User: The target is a subunit of the Komagataella transport protein particle (TRAPP) complex: MSLYLALIGTRDNPLYEMEIKMDPIRDFCPFIVHSALDIIEDLQWKTNQLYFKNIDNYDNYSISGYVTPGNIKFMILYQNLRSDEAIRQFFGELNDLYVKTLLSPFYTINEAIRSKAFDQKVRMLSRKYFNL

The starting design is a 65-residue minibinder: SPVKSPEVQELDAIVAELMDKAKRSYLAARKAKRKKENTEALTAETPEYIEQIYETKQIIEAIEQ

A model of the two together, with the target as the first chain:
């Protein structure tokens, strides 16, 4: 099982990224995810749903997305994750974590998330939902 | 800025060229898919470039460790 996660700001700017076992494609993951942004942007205006399952693929990898009410995009590129329900729940908790980050007086909205605590919590969520 | 050896500089240039090829072949495959054209050959090129990049970066890592 492998995962690349990116949080993407309102100007398609990277806010956060994390990868687990993505070799050999690790260095190409950002390009794959950014290429899929046009797909999620088309879809988000057609519905009120926040979670977008399997919107694109690369080789044996799938791409799913989640768009926050503030138009921040959570993008995951993955292989061999067991459950779409697990991905949905992961995005829900990730959004809760992201919202808590917005409440910090030291964070400026739409800028890179540099907090080690945030990174540690995101990695804990990956372990919780995907056993990674 | 750290000075890289001539060997590492050459390998870095090879990686940059392969990444360019990977990006171009990937975008071409996506464009062909949107037109509902045959993408088999284009789709096969990108993974080959990515594998070569990975192998080249392992060599760089071994040199610089």
């Amino acid at each position: 099982m492998s995962l690349y996660l990116a949080l993407i700001g309102t100007r398609d700017n990277p806010l956060y990224e994390m990868e687990i076992k993505m070799d050999p494609i690790r260095d190409f993951c950002p390009f794959i995810v950014h290429s899929a942004l046009d797909i999620i942007e088309d879809l988000q205006w057609k519905t009120n749903q926040l979670y977008f399952k399997n919107i694109d693929n690369y080789d044996n990898y799938s791409i799913s997305g989640y768009v926050t009410p503030g138009n921040i995009k959570f993008m995951i590129l993955y292989q061999n994750l067991r459950s779409d329900e697990a991905i949905r729940q992961f995005f829900g908790e990730l959004n809760d974590l992201y919202v808590k980050t917005l409440l910090s007086p030291f964070y400026t909205i739409n800028e890179a998330i540099r907090s080690k605590a945030f990174d540690q919590k995101v990695r804990m969520l990956s372990r919780k939902y995907f056993n990674l | 800025s750290p000075v890289k050896s001539p060997e590492v500089q050459e390998l870095d240039a090879i990686v940059a060229e392969l990444m360019d090829k990977a990006k171009r072949s990937y975008l071409a495959a996506r464009k062909a898919k949107r037109k509902k054209e045959n993408t088999e050959a284009l789709t096969a090129e990108t993974p080959e470039y990515i594998e070569q990049i990975y192998e080249t970066k392992q060599i760089i890592e071994a040199i610089e460790q």

Where do they meet?

Advisor: The binder lays two helices across the target's hydrophobic Ile25, Phe28, Phe31, Ile32 and Tyr58, a patch bordered by aspartates 23, 27, 38, 56 and 59. All structures and binding outcomes here are computational predictions, and none has been measured.

User: Would you expect changing the binder's arginine 30 to lysine to destabilise the complex?

Advisor: No, predicted stability stays about the same. Arg30, in the first helix, hydrogen-bonds to the target's Ser35 backbone and forms salt bridges with its Asp38 and Asp56. Lysine keeps only the Asp56 bridge, and binder Arg34 also loses Asp38, so those other links seem dispensable. The starting design remains the running best.

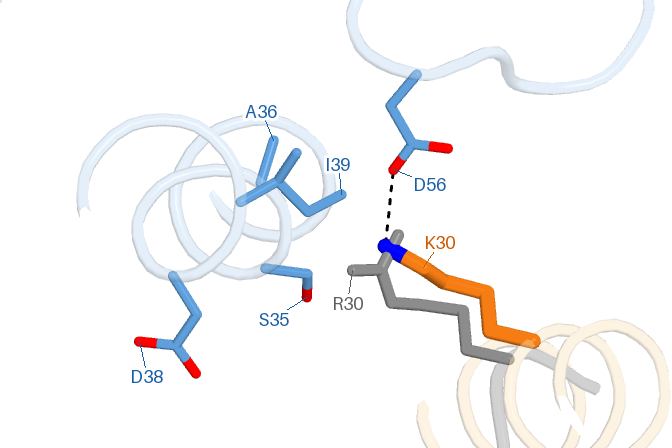
Arginine 30 to lysine, with the old side chain gray, the new one orange, and target residues including Ser35, Asp38 and Asp56 blue. These views use one predicted model apiece and draw its polar contacts as dashes; only those that persist from model to model count as bonds in the text.

User: Is arginine 30 to serine an upgrade over the running best?

Advisor: No, it's a predicted sideways move. The short serine makes no lasting contact, but binder Lys33 picks up the target's Asp56, which may compensate.

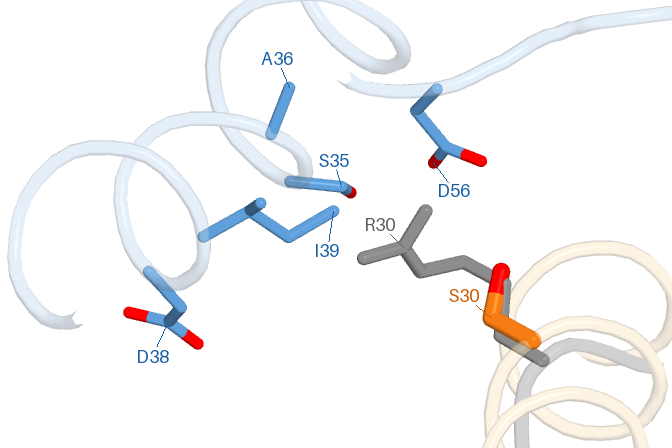
Arginine 30 to serine, with target Ser35, Asp38 and Asp56.

User: Is a variant with methionine 19 to tyrosine, leucine 27 to histidine and isoleucine 50 to phenylalanine predicted to be the better binder?

Advisor: No, it's predicted far worse, with no reliable docking arrangement. Originally, Met19 lies against the target's Asp27 and Phe28, Leu27 against its Phe31, and Ile50 against its Ile25 and Phe28. Three new rings might crowd this patch, but none can be blamed individually.

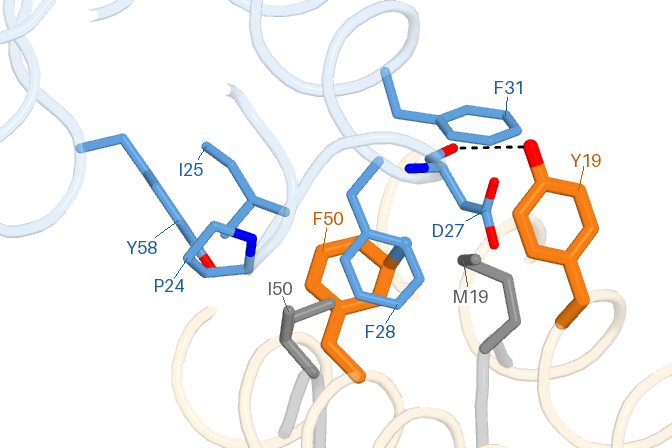
Isoleucine 50 to phenylalanine and methionine 19 to tyrosine, with target Ile25, Asp27 and Phe28.

User: After lysine 23 to asparagine, does the modelled binder attach better?

Advisor: No, it's predicted to attach far less well, and its placement becomes uncertain. Lys23 rests against the target's Phe31. Lysine's long hydrocarbon stem can cover an aromatic ring, which the short, polar asparagine probably cannot.

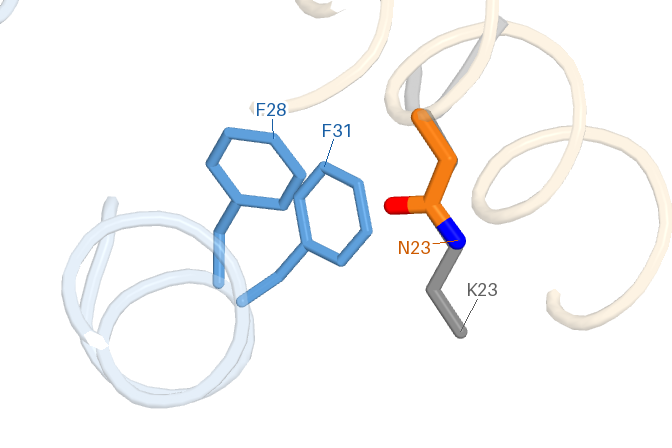
Lysine 23 to asparagine, with target Phe28 and Phe31.

User: Would alanine 29 to tyrosine hurt the binder's predicted grip?

Advisor: No, it's expected to improve it, and this becomes the running best. Neither residue makes steady contact with the target from this first-helix position, so the contacts leave the gain unexplained.

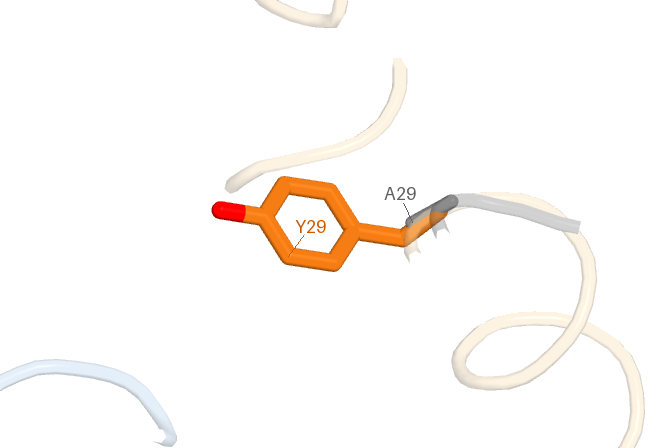
Alanine 29 to tyrosine, with no target residue close enough to draw.

User: Would you expect leucine 27 to phenylalanine, arginine 30 to leucine and isoleucine 50 to leucine together to destabilise the complex?

Advisor: Yes, it's predicted to be less stable. The new Phe27 and Leu50 keep their predecessors' hydrophobic partners, while Leu30 only grazes the target's Ser35 and Asp56, and binder Lys33 takes over the salt bridge. Serine shed those contacts harmlessly, so position 30 isn't necessarily the cause.

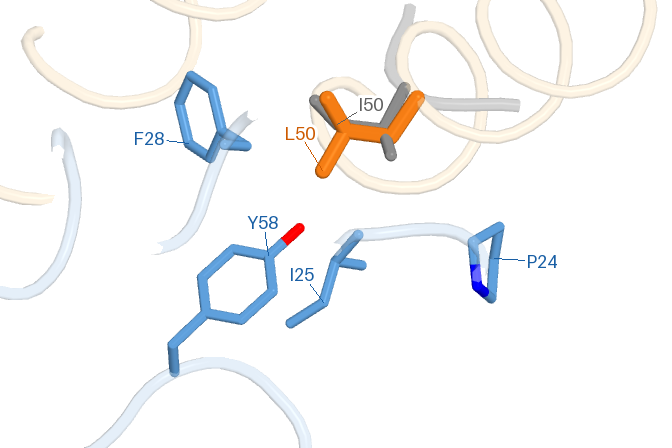
Isoleucine 50 to leucine, with target Ile25 and Phe28.

User: With Tyr29 in the binder, is arginine 30 to lysine an upgrade?

Advisor: No, it's computed to be a sideways move, so arginine stays. Lysine reproduces both the hydrogen bond to the target's Ser35 backbone and the bridge to its Asp56, as suits another long, positive side chain.

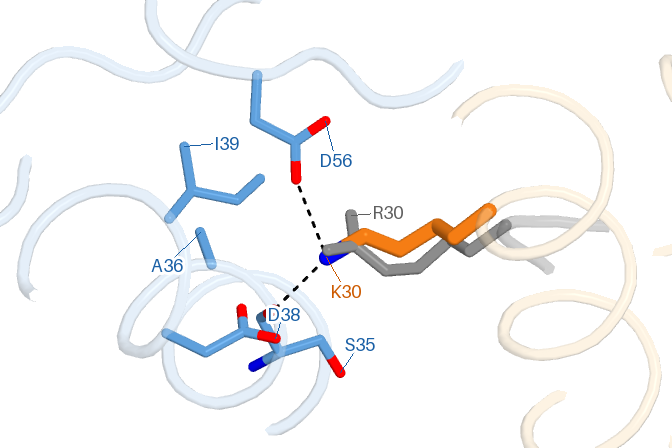
Arginine 30 to lysine, with target Ser35 and Asp56.

User: Is the isoleucine 50 to proline variant predicted to be the better binder?

Advisor: No, it's predicted far worse, without a dependable bound position. Ile50 covers the target's Ile25 and Phe28 from the second helix. Proline offers less hydrophobic reach and lacks a backbone NH, so it may distort the helix too.

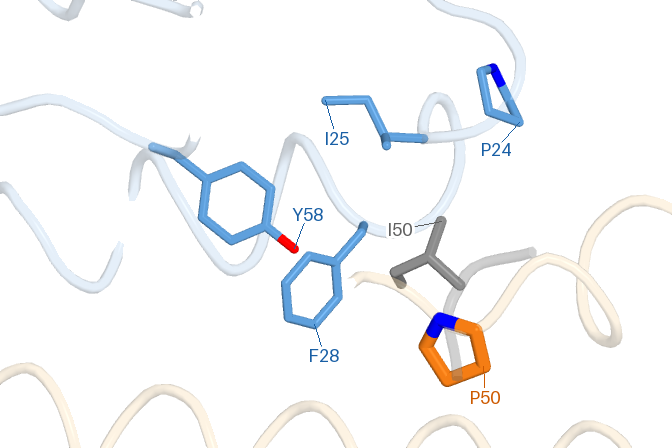
Isoleucine 50 to proline, with target Ile25 and Phe28.

User: After lysine 23 to leucine, leucine 27 to phenylalanine and proline 47 to isoleucine, does the modelled binder attach better?

Advisor: No, predicted attachment is far poorer, with no trustworthy placement. Lys23 and Leu27 both meet the target's Phe31, whereas Pro47 only brushes its Tyr58. Replacing Lys23 is a suspect, given the asparagine result, but this variant doesn't isolate it.

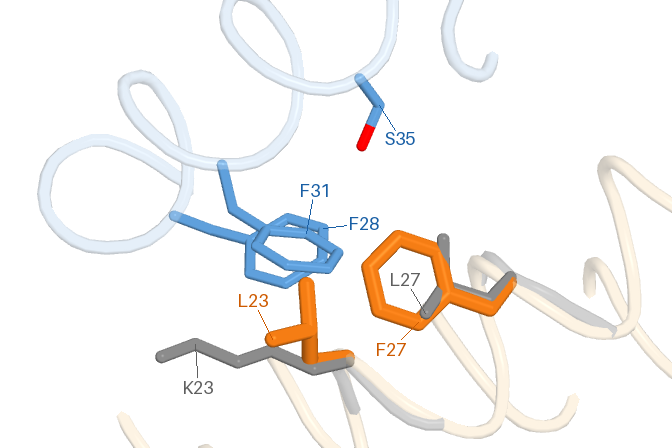
Lysine 23 to leucine and leucine 27 to phenylalanine, overlaid on the earlier design's pose, with target Phe28, Phe31 and Ser35.

User: Would arginine 30 to aspartate hurt the binder's predicted grip?

Advisor: Yes, it's expected to weaken binding. The salt bridge gives way to a negative charge beside the target's Asp56. Binder Lys33 and Arg34 pick up the target's Asp56 and Ser35 respectively, evidently without making up the loss. Since neutral serine is tolerated, repulsion is the likely cause.

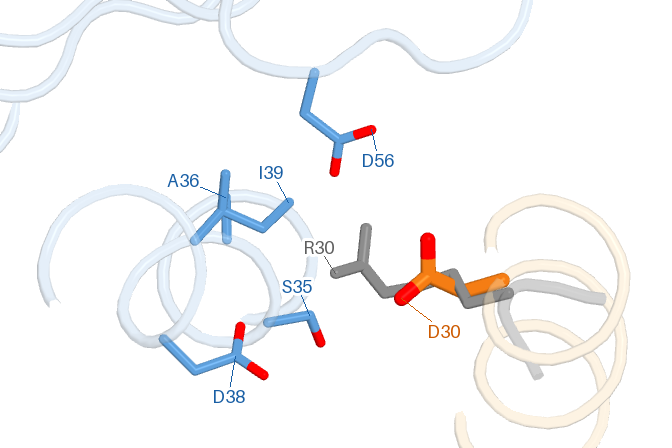
Arginine 30 to aspartate, with target Ser35, Asp38 and Asp56.

User: Would you expect arginine 30 to methionine, isoleucine 50 to methionine and lysine 57 to alanine together to destabilise the complex?

Advisor: Yes, greatly: the prediction no longer settles on a bound arrangement. The changes remove the charges pairing with the target's Asp56 and Asp27, and put a more flexible chain in the position that covers its Ile25 and Phe28. Their separate costs are unknown.

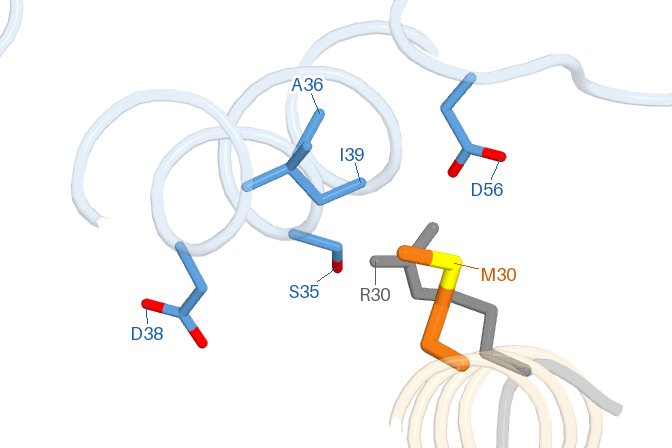
Arginine 30 to methionine, with target Ser35, Asp38 and Asp56.

User: Is combining arginine 30 to lysine, threonine 43 to valine and glutamate 51 to arginine an upgrade?

Advisor: Yes, it's a predicted upgrade, and all three carry forward. Lys30 keeps arginine's contacts, and binder Tyr26 gains the target's Ser35. In the second helix, neither Val43 nor Arg51 steadily touches the target, though Glu51 skimmed its Pro24. Added positive charge could suit this acidic site, but no single change can take the credit.

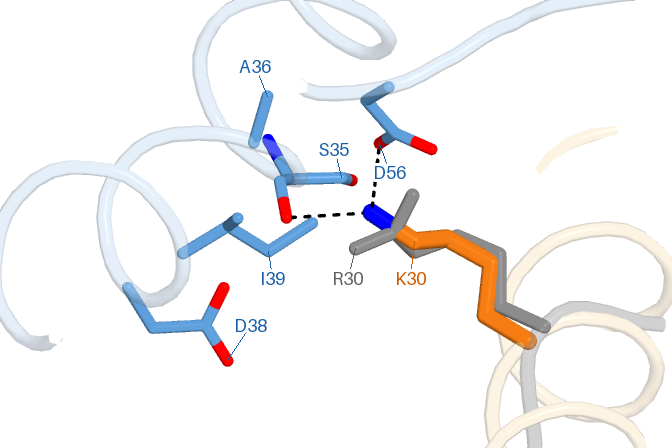
Arginine 30 to lysine, with target Ser35 and Asp56.

User: Is a variant with leucine 18 to isoleucine, alanine 28 to lysine and tyrosine 29 to alanine predicted to be the better binder?

Advisor: No, it's predicted far worse. These first-helix positions have no steady target contact before or after, and small shifts at binder Lys30 and Lys33 hardly explain the drop. Undoing the helpful Tyr29 may contribute, as might altered packing within the binder.

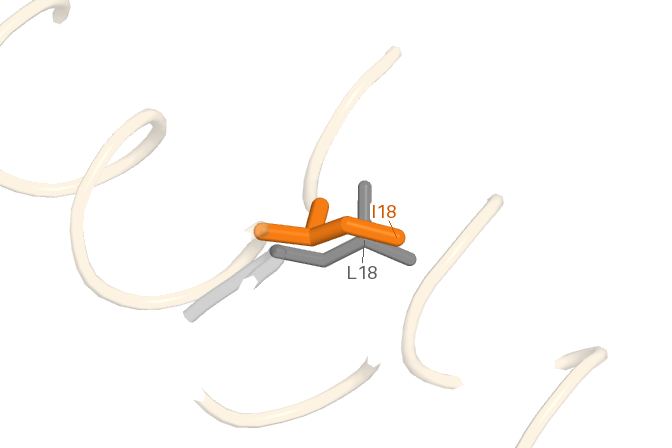
Leucine 18 to isoleucine, with no target residue close enough to draw.

User: After tyrosine 54 to glutamine, does the modelled binder attach better?

Advisor: No, it's predicted to attach less well. Tyr54, in the second helix, lies against the target's loop residues Asp23 and Pro24, while glutamine only skims Pro24. Binder Ala22 also loses the target's Phe28. A broad ring probably supports this edge better than a flexible amide.

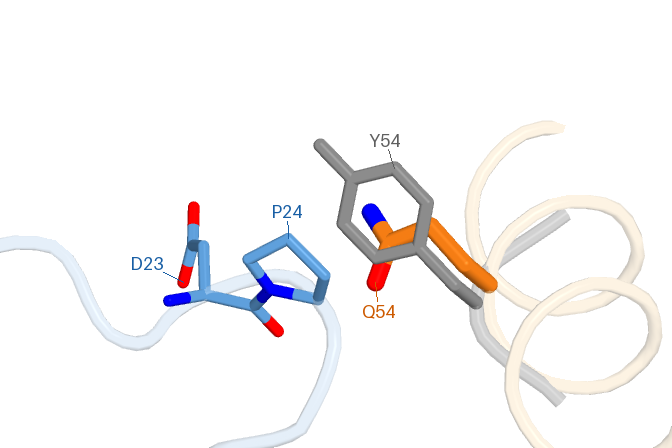
Tyrosine 54 to glutamine, with target Asp23 and Pro24.

User: Would alanine 22 to methionine hurt the binder's predicted grip?

Advisor: Yes, it's expected to weaken it severely, leaving no convincing docked position. Ala22 sits directly against the target's Phe28, where there is probably no room for a long side chain.

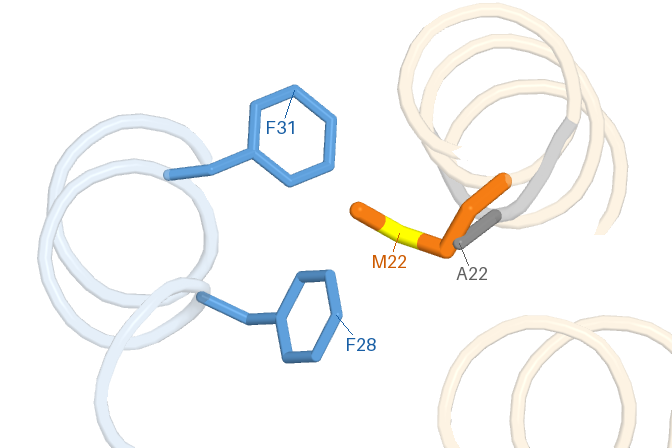
Alanine 22 to methionine, with target Phe28 and Phe31.

User: Would you expect methionine 19 to tyrosine, on its own, to destabilise the complex?

Advisor: Yes, predicted stability falls. Both residues touch the target's Asp27 and Phe28, so no lost contact accounts for it. Flexible methionine may simply fit better than a rigid ring.

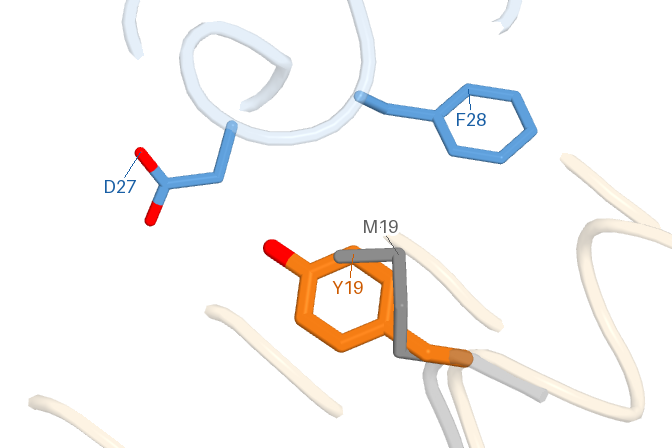
Methionine 19 to tyrosine, with target Asp27 and Phe28.

User: Is proline 47 to asparagine an upgrade over the running best?

Advisor: Yes, it's a large predicted upgrade and is carried forward. Pro47, in the second helix, only grazes the target's Tyr58 and Asp59, whereas asparagine hydrogen-bonds to both. Binder Tyr29 now reaches the target's Asn57 backbone and Tyr58, and binder Lys33 pairs with Asp56, while contacts with Ser35 disappear. The binder seems to settle toward the target's 56–59 stretch.

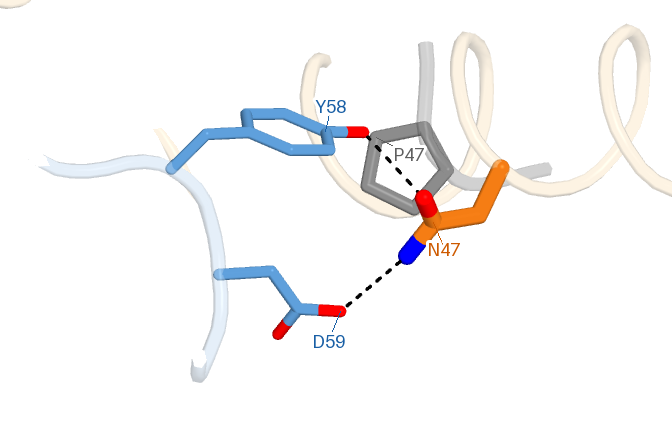
Proline 47 to asparagine, with target Tyr58 and Asp59.

User: Is the asparagine 47 to leucine variant predicted to be the better binder?

Advisor: No, it's predicted comparable, so asparagine stays. Leucine loses the Asp59 hydrogen bond but makes a backbone one with the target's Tyr58, and binder Thr46 gains the target's Phe28. Since such different side chains serve equally, the earlier gain may come largely from removing proline and freeing a backbone NH.

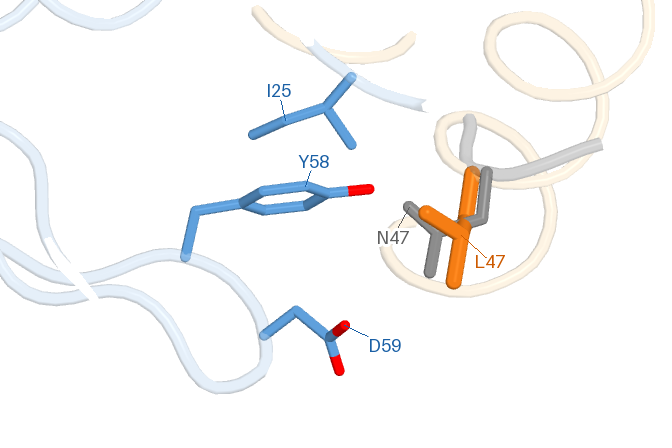
Asparagine 47 to leucine, with target Ile25, Tyr58 and Asp59.

User: After valine 43 to threonine, does the modelled binder attach better?

Advisor: No, it's predicted to attach about as before, so valine stays. Val43 now lies against the target's Tyr58 and Asp59, with a backbone hydrogen bond to Tyr58. Threonine keeps all of this, suggesting that their shared branched shape matters more than polarity.

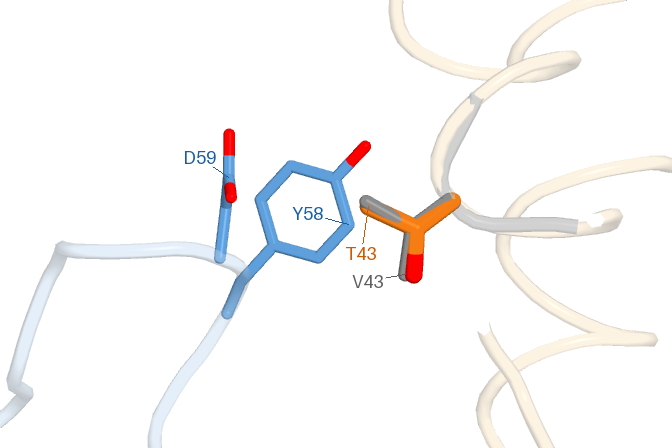
Valine 43 to threonine, with target Tyr58 and Asp59.

User: Which design is best overall?

Advisor: The one carrying alanine 29 to tyrosine, arginine 30 to lysine, threonine 43 to valine, proline 47 to asparagine and glutamate 51 to arginine. It's predicted to bind far better than the start, with a confidently modelled interface.

Its sequence is: SPVKSPEVQELDAIVAELMDKAKRSYLAYKKAKRKKENTEALVAETNEYIRQIYETKQIIEAIEQ

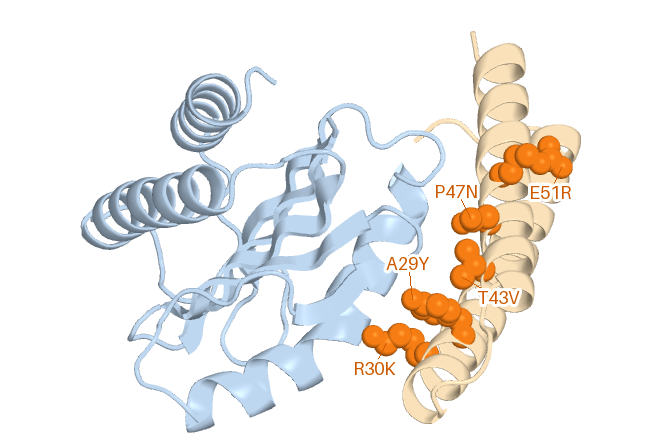
The whole final complex, with the target pale blue, the binder pale orange, and side chains that differ from the start as orange spheres.

User: What does this target want from a binder?

Advisor: The predictions favor closely fitted cover for its hydrophobic patch. On the binder, that means flexible Met19, tiny Ala22 and hydrophobic Ile50 around the target's Phe28, long Lys23 and Leu27 against its Phe31, and Tyr26 spanning both, although Tyr26 itself is never varied. Aromatic Tyr54 suits the target's Pro24.

At the acidic rim, they favor positive charge, with binder Lys30 and Lys33 facing the target's Asp56 and binder Lys57 facing its Asp27, though position 30 also tolerates serine in the starting design. Around the target's Tyr58, they favor tyrosine at binder position 29, valine or threonine at 43, and asparagine or leucine at 47.

They disfavor bulk at binder position 22, a ring at 19, a short polar residue at 23, negative charge at 30, losing the ring at 54, and proline at 47 or 50.